# Mutations in a minibinder against a peptidase M15C domain-containing protein

Target, a peptidase M15C domain-containing protein: MINSRNISDLHIKVQPLCEKFLDECKKSGIDILITSTYRDIEIQNALYAQGRTTPGHIVTNARGGQSFHQYHVAFDTVPVICGKPVWDDMQVWLSIGHIGKSCGLEWAGDWKSFPEKPHFQFTGGLSLRDFQAGKTLPE

Starting minibinder, 83 residues: QNYYRPFELPDGTEVWITSEMAPLMQEAADAVFSTDDEARFQRVLARMEALADSGSESSPDNRAILEAARRHPDATLERFVRH

## The site

Binder helix 1 lies against target Y48, N61, R63, Q66, L128 and Q132. Helix 4 shares part of that surface and also reaches target F68, W111 and R129, while the binder's strands meet a target loop at K112 and S113. All structures and binding outcomes here are computed predictions, not measurements.

Each mutant is built on the running best, initially the starting design, and compared with it. Its mutations carry forward only if it ranks better.

## Helices 1 and 4

D30L, F33Y and D74E together rank worse. Binder D30 and D74 form salt bridges with target R63 and R129 respectively, and F33 rests against target Q66, L128 and Q132. Leucine cannot pair with arginine's charge, which may contribute, but the mutant has no reliable placement from which to read new contacts.

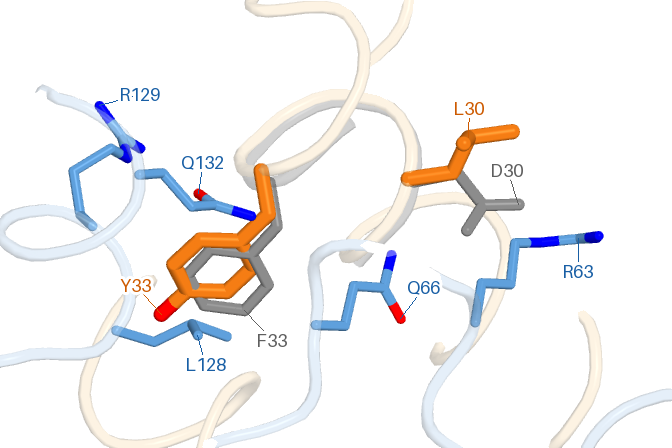
F33Y and D30L overlaid on the earlier pose near target R63 and Q132, with old side chains gray, new ones orange and target residues blue. Here and below, any dashes link polar atoms that lie close in one sampled model; some don't hold up in repeat predictions, and the text doesn't count them.

The mutant carrying Q26I, E78L and H83Q ranks worse. The original residues hydrogen-bond to the target's N61 backbone, L128 backbone and E116, respectively. Isoleucine and leucine side chains cannot make such bonds, a plausible cost, although the mutant's position on the target is uncertain.

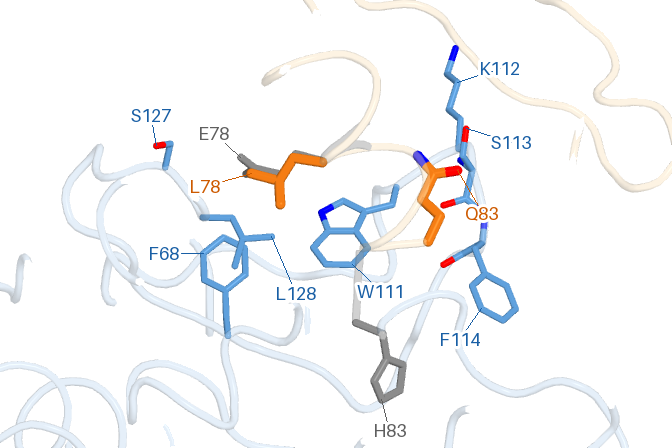
H83Q and E78L overlaid on the earlier pose near target F68, W111, F114 and L128.

Pairing F33T with R82F gives a worse rank. Threonine removes the helix 1 ring beside target L128 and Q132, while phenylalanine replaces the helix 4 arginine lying against target W111. No dependable complex emerges, and either change could be responsible.

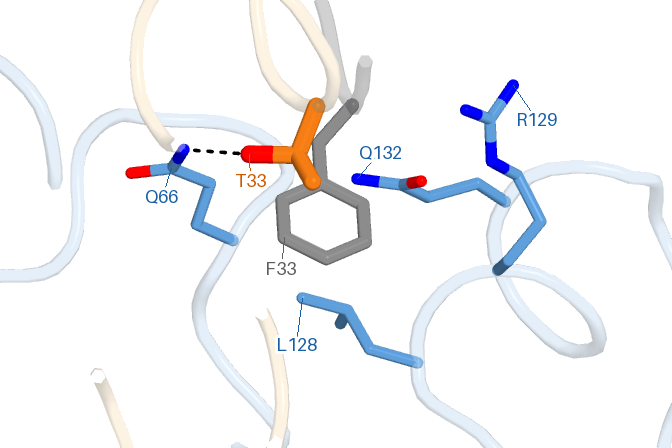
F33T beside target Q66, L128, R129 and Q132.

With Q26D, S34N and F80Y, the design ranks better and becomes the running best. In helix 1, D26 gives up glutamine's bond to the target N61 backbone for a hydrogen bond to target Y48 and a salt bridge with target R52. N34 bonds to the target G64 backbone and leans on target Q66, serine's former hydrogen-bond partner. In helix 4, Y80 keeps its contacts with target N61 and also reaches target F114.

Elsewhere, binder F7 gains contact with target F114, and the backbones of binder A29 and V32 bond to target Q66 and R129, though some older contacts with target Q66 and F68 disappear. The new charge pair is an attractive explanation, but the three mutations share the credit.

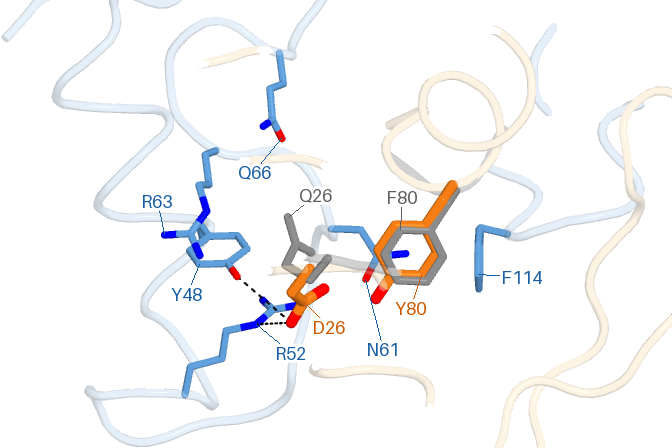
Q26D and F80Y with target Y48, R52, N61 and F114.

V32F, D74E and Y80F produce a mutant that ranks worse. F32 adds helix 1 packing against target R129, while E74 trades the salt bridge with that arginine for hydrogen bonds to its backbone and to target S127. F80 no longer reaches target F114, and binder E78 loses its bond to the target L128 backbone. The losses apparently outweigh the additions.

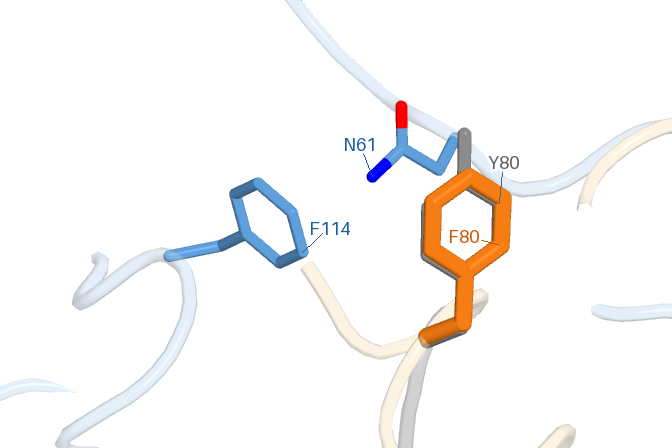
Y80F beside target N61 and F114.

## Strand 1, the helices and the C-terminus

Combining E8V, D30A and E78D ranks far worse, with no trustworthy placement. In the running best, E8 of strand 1 lies against target K112, D30 pairs with target R63, and E78 bonds to the target L128 backbone. Alanine cannot form the salt bridge, and the shorter aspartate may fall short of that backbone, but the effects cannot be separated.

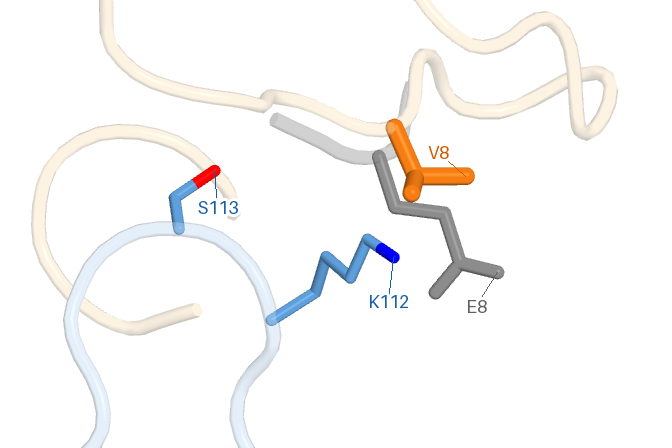
E8V beside target K112 and S113.

E8D alone ranks about the same and is not kept. Aspartate preserves the packing against target K112 and the backbone bond to target S113, and adds further hydrogen bonds to that serine. Extra polar contacts need not help, perhaps because they replace bonds to water.

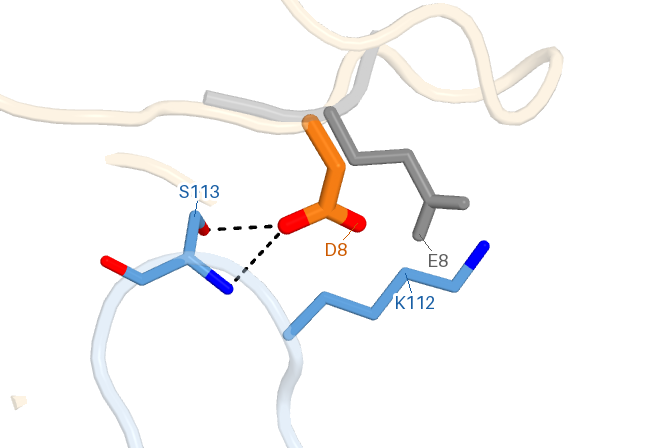
E8D with target K112 and S113.

The single mutation F33I ranks far worse, leaving the binder without a reliable position. Isoleucine is hydrophobic too, but it is smaller and branches close to the backbone. The surface formed by target L128 and Q132 seems to need the reach or flat shape of the phenyl ring.

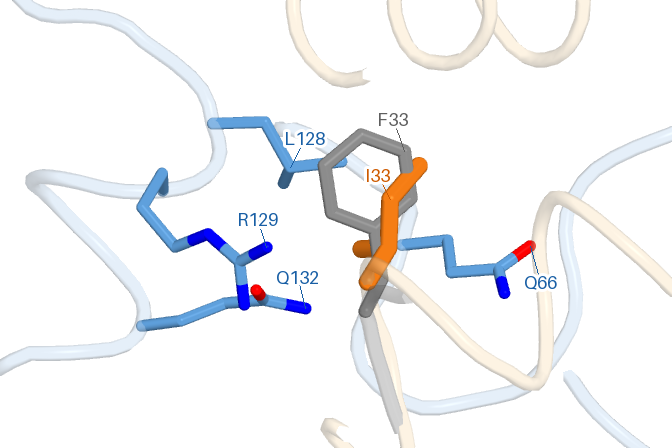
F33I overlaid on the earlier pose near target L128 and Q132.

R5K, in strand 1, leaves the rank essentially unchanged, so R5 stays. Both residues lie against target F114, probably because each offers a long hydrocarbon stem to its ring.

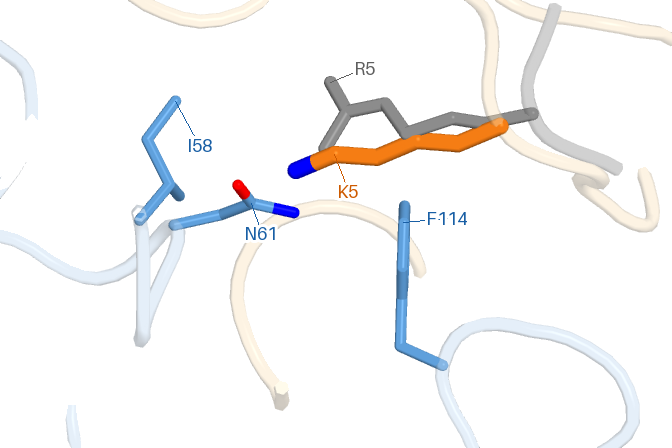
R5K near target I58, N61 and F114.

At the C-terminal end, V81I with H83Q ranks worse. I81 keeps valine's contacts with target A62 and Q66 but loses target N61. H83 sits against target T60 and E116 and bonds to target R39, whereas Q83 moves to target W111 and S113 and makes a backbone bond with target F114. Binder F7 and Y80 both lose their packing against F114, which may be the price of this rearrangement.

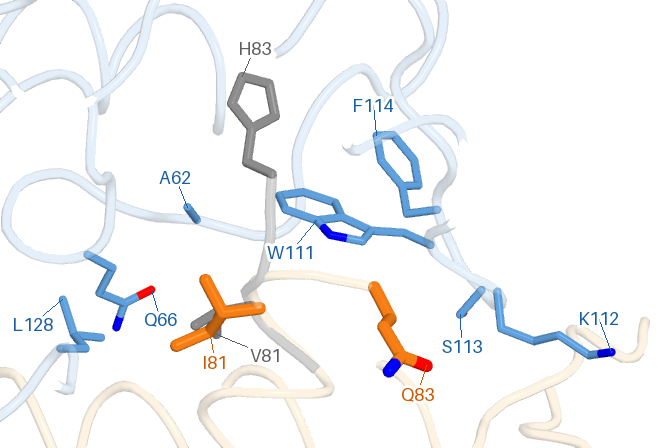
H83Q and V81I near target A62, Q66, W111 and F114, with the old binder overlaid on the new pose.

The N34L, R82G and H83Q mutant ranks worse. L34 loses the bond to the target G64 backbone and only grazes target R63 and Q66. G82 has almost none of arginine's contact with target W111, and Q83 again pairs with the target F114 backbone. Strand 1 also loses contacts with target S113 and F114, so the cost may be spread widely.

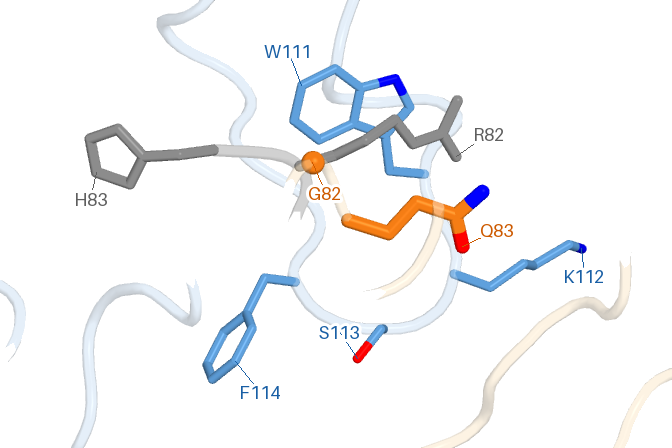
H83Q and R82G near target W111 through F114, with the old binder overlaid on the new pose.

Changing strand 1 with R5M and F7D makes the design rank far worse, and its placement becomes uncertain. Both original residues touch target F114, and F7 also covers target S113. Putting a charge where a ring meets another ring is the likelier problem, though F7D is not tested alone.

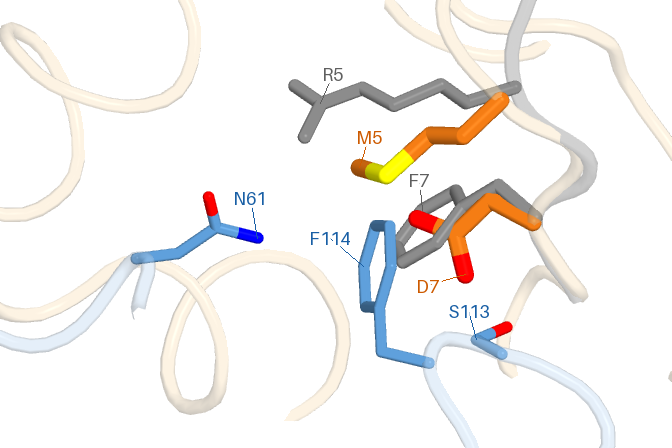
R5M and F7D overlaid on the earlier pose near target N61, S113 and F114.

R5V ranks level with the running best and is not carried forward. Valine still touches target F114, suggesting that this position needs neither positive charge nor a long side chain.

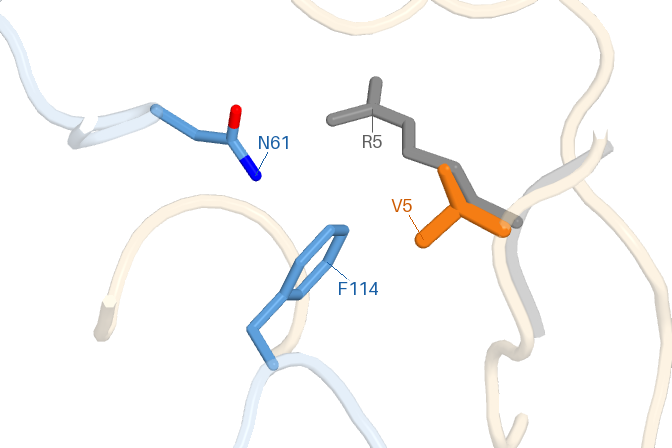
R5V beside target N61 and F114.

On its own, F33Y ranks worse. Tyrosine keeps the contacts with target L128 and Q132 and adds target Q66 and R129. However, binder V32 loses its backbone bond to R129, and binder N34 comes away from Q66. The ring seems to preserve the placement, while the added hydroxyl may disturb its neighbors.

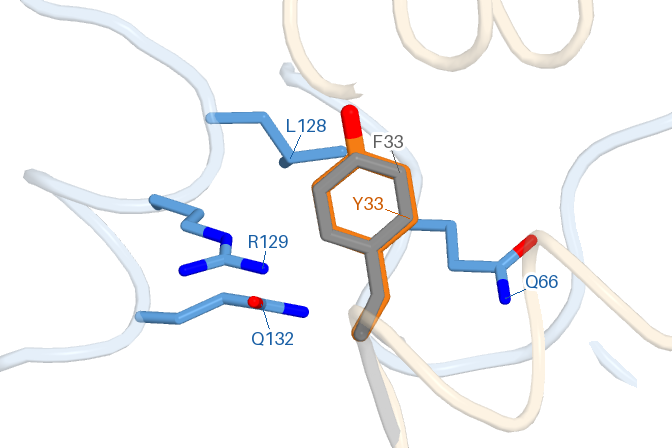
F33Y among target Q66, L128, R129 and Q132.

A mutant with E8D, F33D and D36F ranks far worse and yields no dependable complex. E8D is neutral alone, and the binder's loop residue D36 only brushes target R129. Suspicion therefore falls on F33D, which swaps the ring beside target L128 for a small charged group, although the bulk of F36 could also interfere.

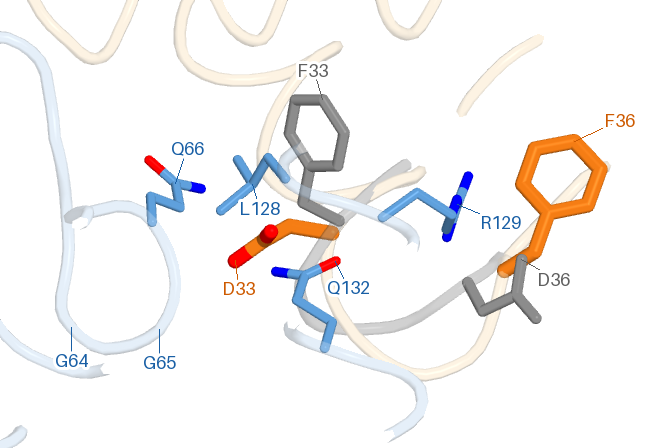
F33D and D36F overlaid on the earlier pose near target Q66, L128, R129 and Q132.

## Strand 2 and the helices

I17F, in strand 2, ranks far better and becomes the running best. Isoleucine makes no consistent contact with the target, whereas phenylalanine reaches target F114, joining binder R5, F7 and Y80 around it. As the only mutation, it takes the credit. The larger ring probably fills space beside F114 and buries more nonpolar surface.

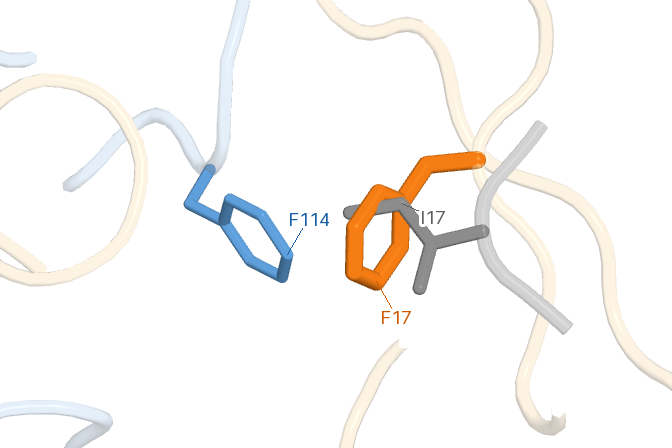
I17F beside target F114.

With A22M in helix 1, the rank hardly moves, and A22 stays. Methionine reaches target F114 where alanine has no lasting target contact. The new contact brings no clear benefit, possibly because that ring is already well covered.

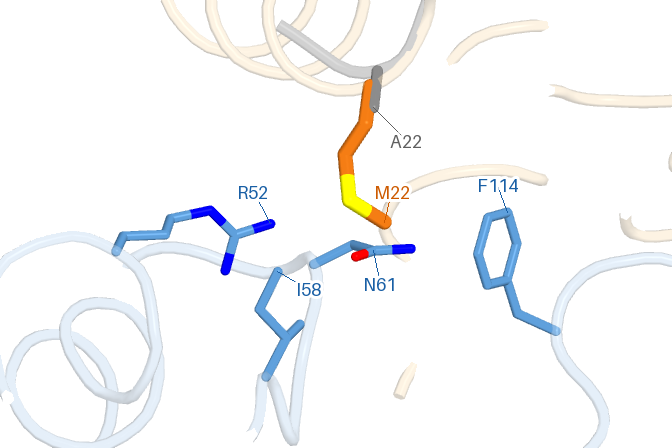
A22M near target R52, I58, N61 and F114.

V32Q plus E78L ranks far worse, with no reliable placement. Binder V32 bonds to target R129 through its backbone, which glutamine could in principle also do. Binder E78 lies against target F68 and L128 and bonds to the L128 backbone, something a leucine side chain cannot do. That makes E78L the more plausible cause, without isolating it.

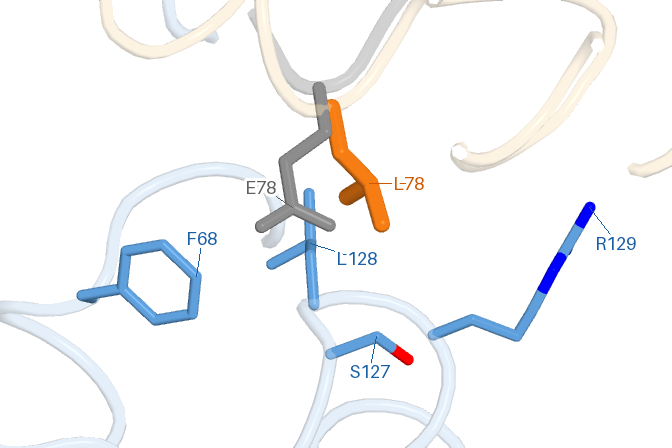
E78L overlaid on the earlier pose near target F68, S127, L128 and R129.

E14V and W16E, both in strand 2, rank better and are kept. V14 gives up glutamate's salt bridge with target K112 and scarcely meets it, while position 16 has no consistent target contact before or after. Binder H83 gains a backbone-to-backbone bond with target N61, but the contacts at the mutated positions do not explain the improvement.

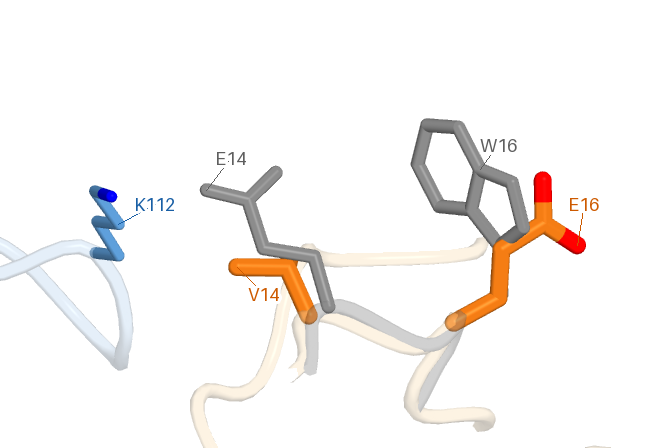
E14V and W16E with target K112.

## The whole interface

The best design carries E14V, W16E, I17F, Q26D, S34N and F80Y. It ranks far better than the start, and its interface is predicted with confidence.

Final sequence: QNYYRPFELPDGTVVEFTSEMAPLMDEAADAVFNTDDEARFQRVLARMEALADSGSESSPDNRAILEAARRHPDATLERYVRH

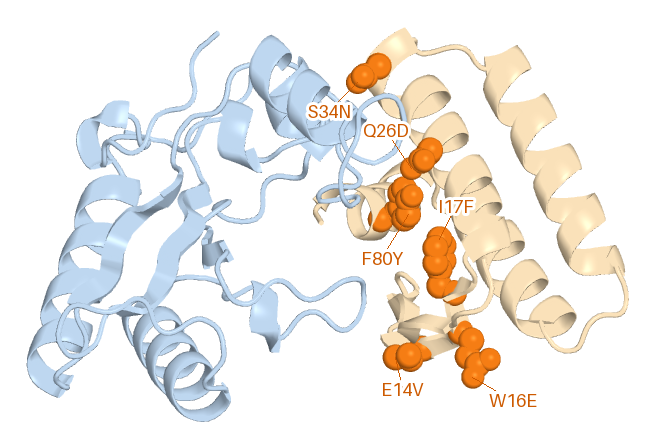
The final complex, with the target pale blue, the binder pale orange and side chains that differ from the start as orange spheres.

The predictions favor aromatic packing in two places. Target F114 is surrounded by binder F7, F17 and Y80, with the clearest evidence for phenylalanine at 17. Target L128 and Q132 favor phenylalanine at binder position 33, where tyrosine ranks worse and isoleucine far worse.

Around these rings, the favored design sets binder aspartates 26, 30 and 74 against target R52, R63 and R129. Binder N34 and E78 hydrogen-bond to the target backbone at G64 and L128. At the C-terminus, binder V81 meets target A62, R82 meets target W111, and H83 meets target T60 and E116. Support for these residues comes from combined mutations, so each is less certain individually.

Binder position 5 accepts arginine, lysine or valine, position 8 accepts either acid, and the salt bridge from position 14 appears dispensable. For predicted binding, avoid replacing the interface rings with small or charged residues, or the helices' polar contacts with hydrocarbon side chains. Every mutant containing H83Q also ranks worse. Added contacts alone are a poor guide, especially when they displace those of neighboring residues.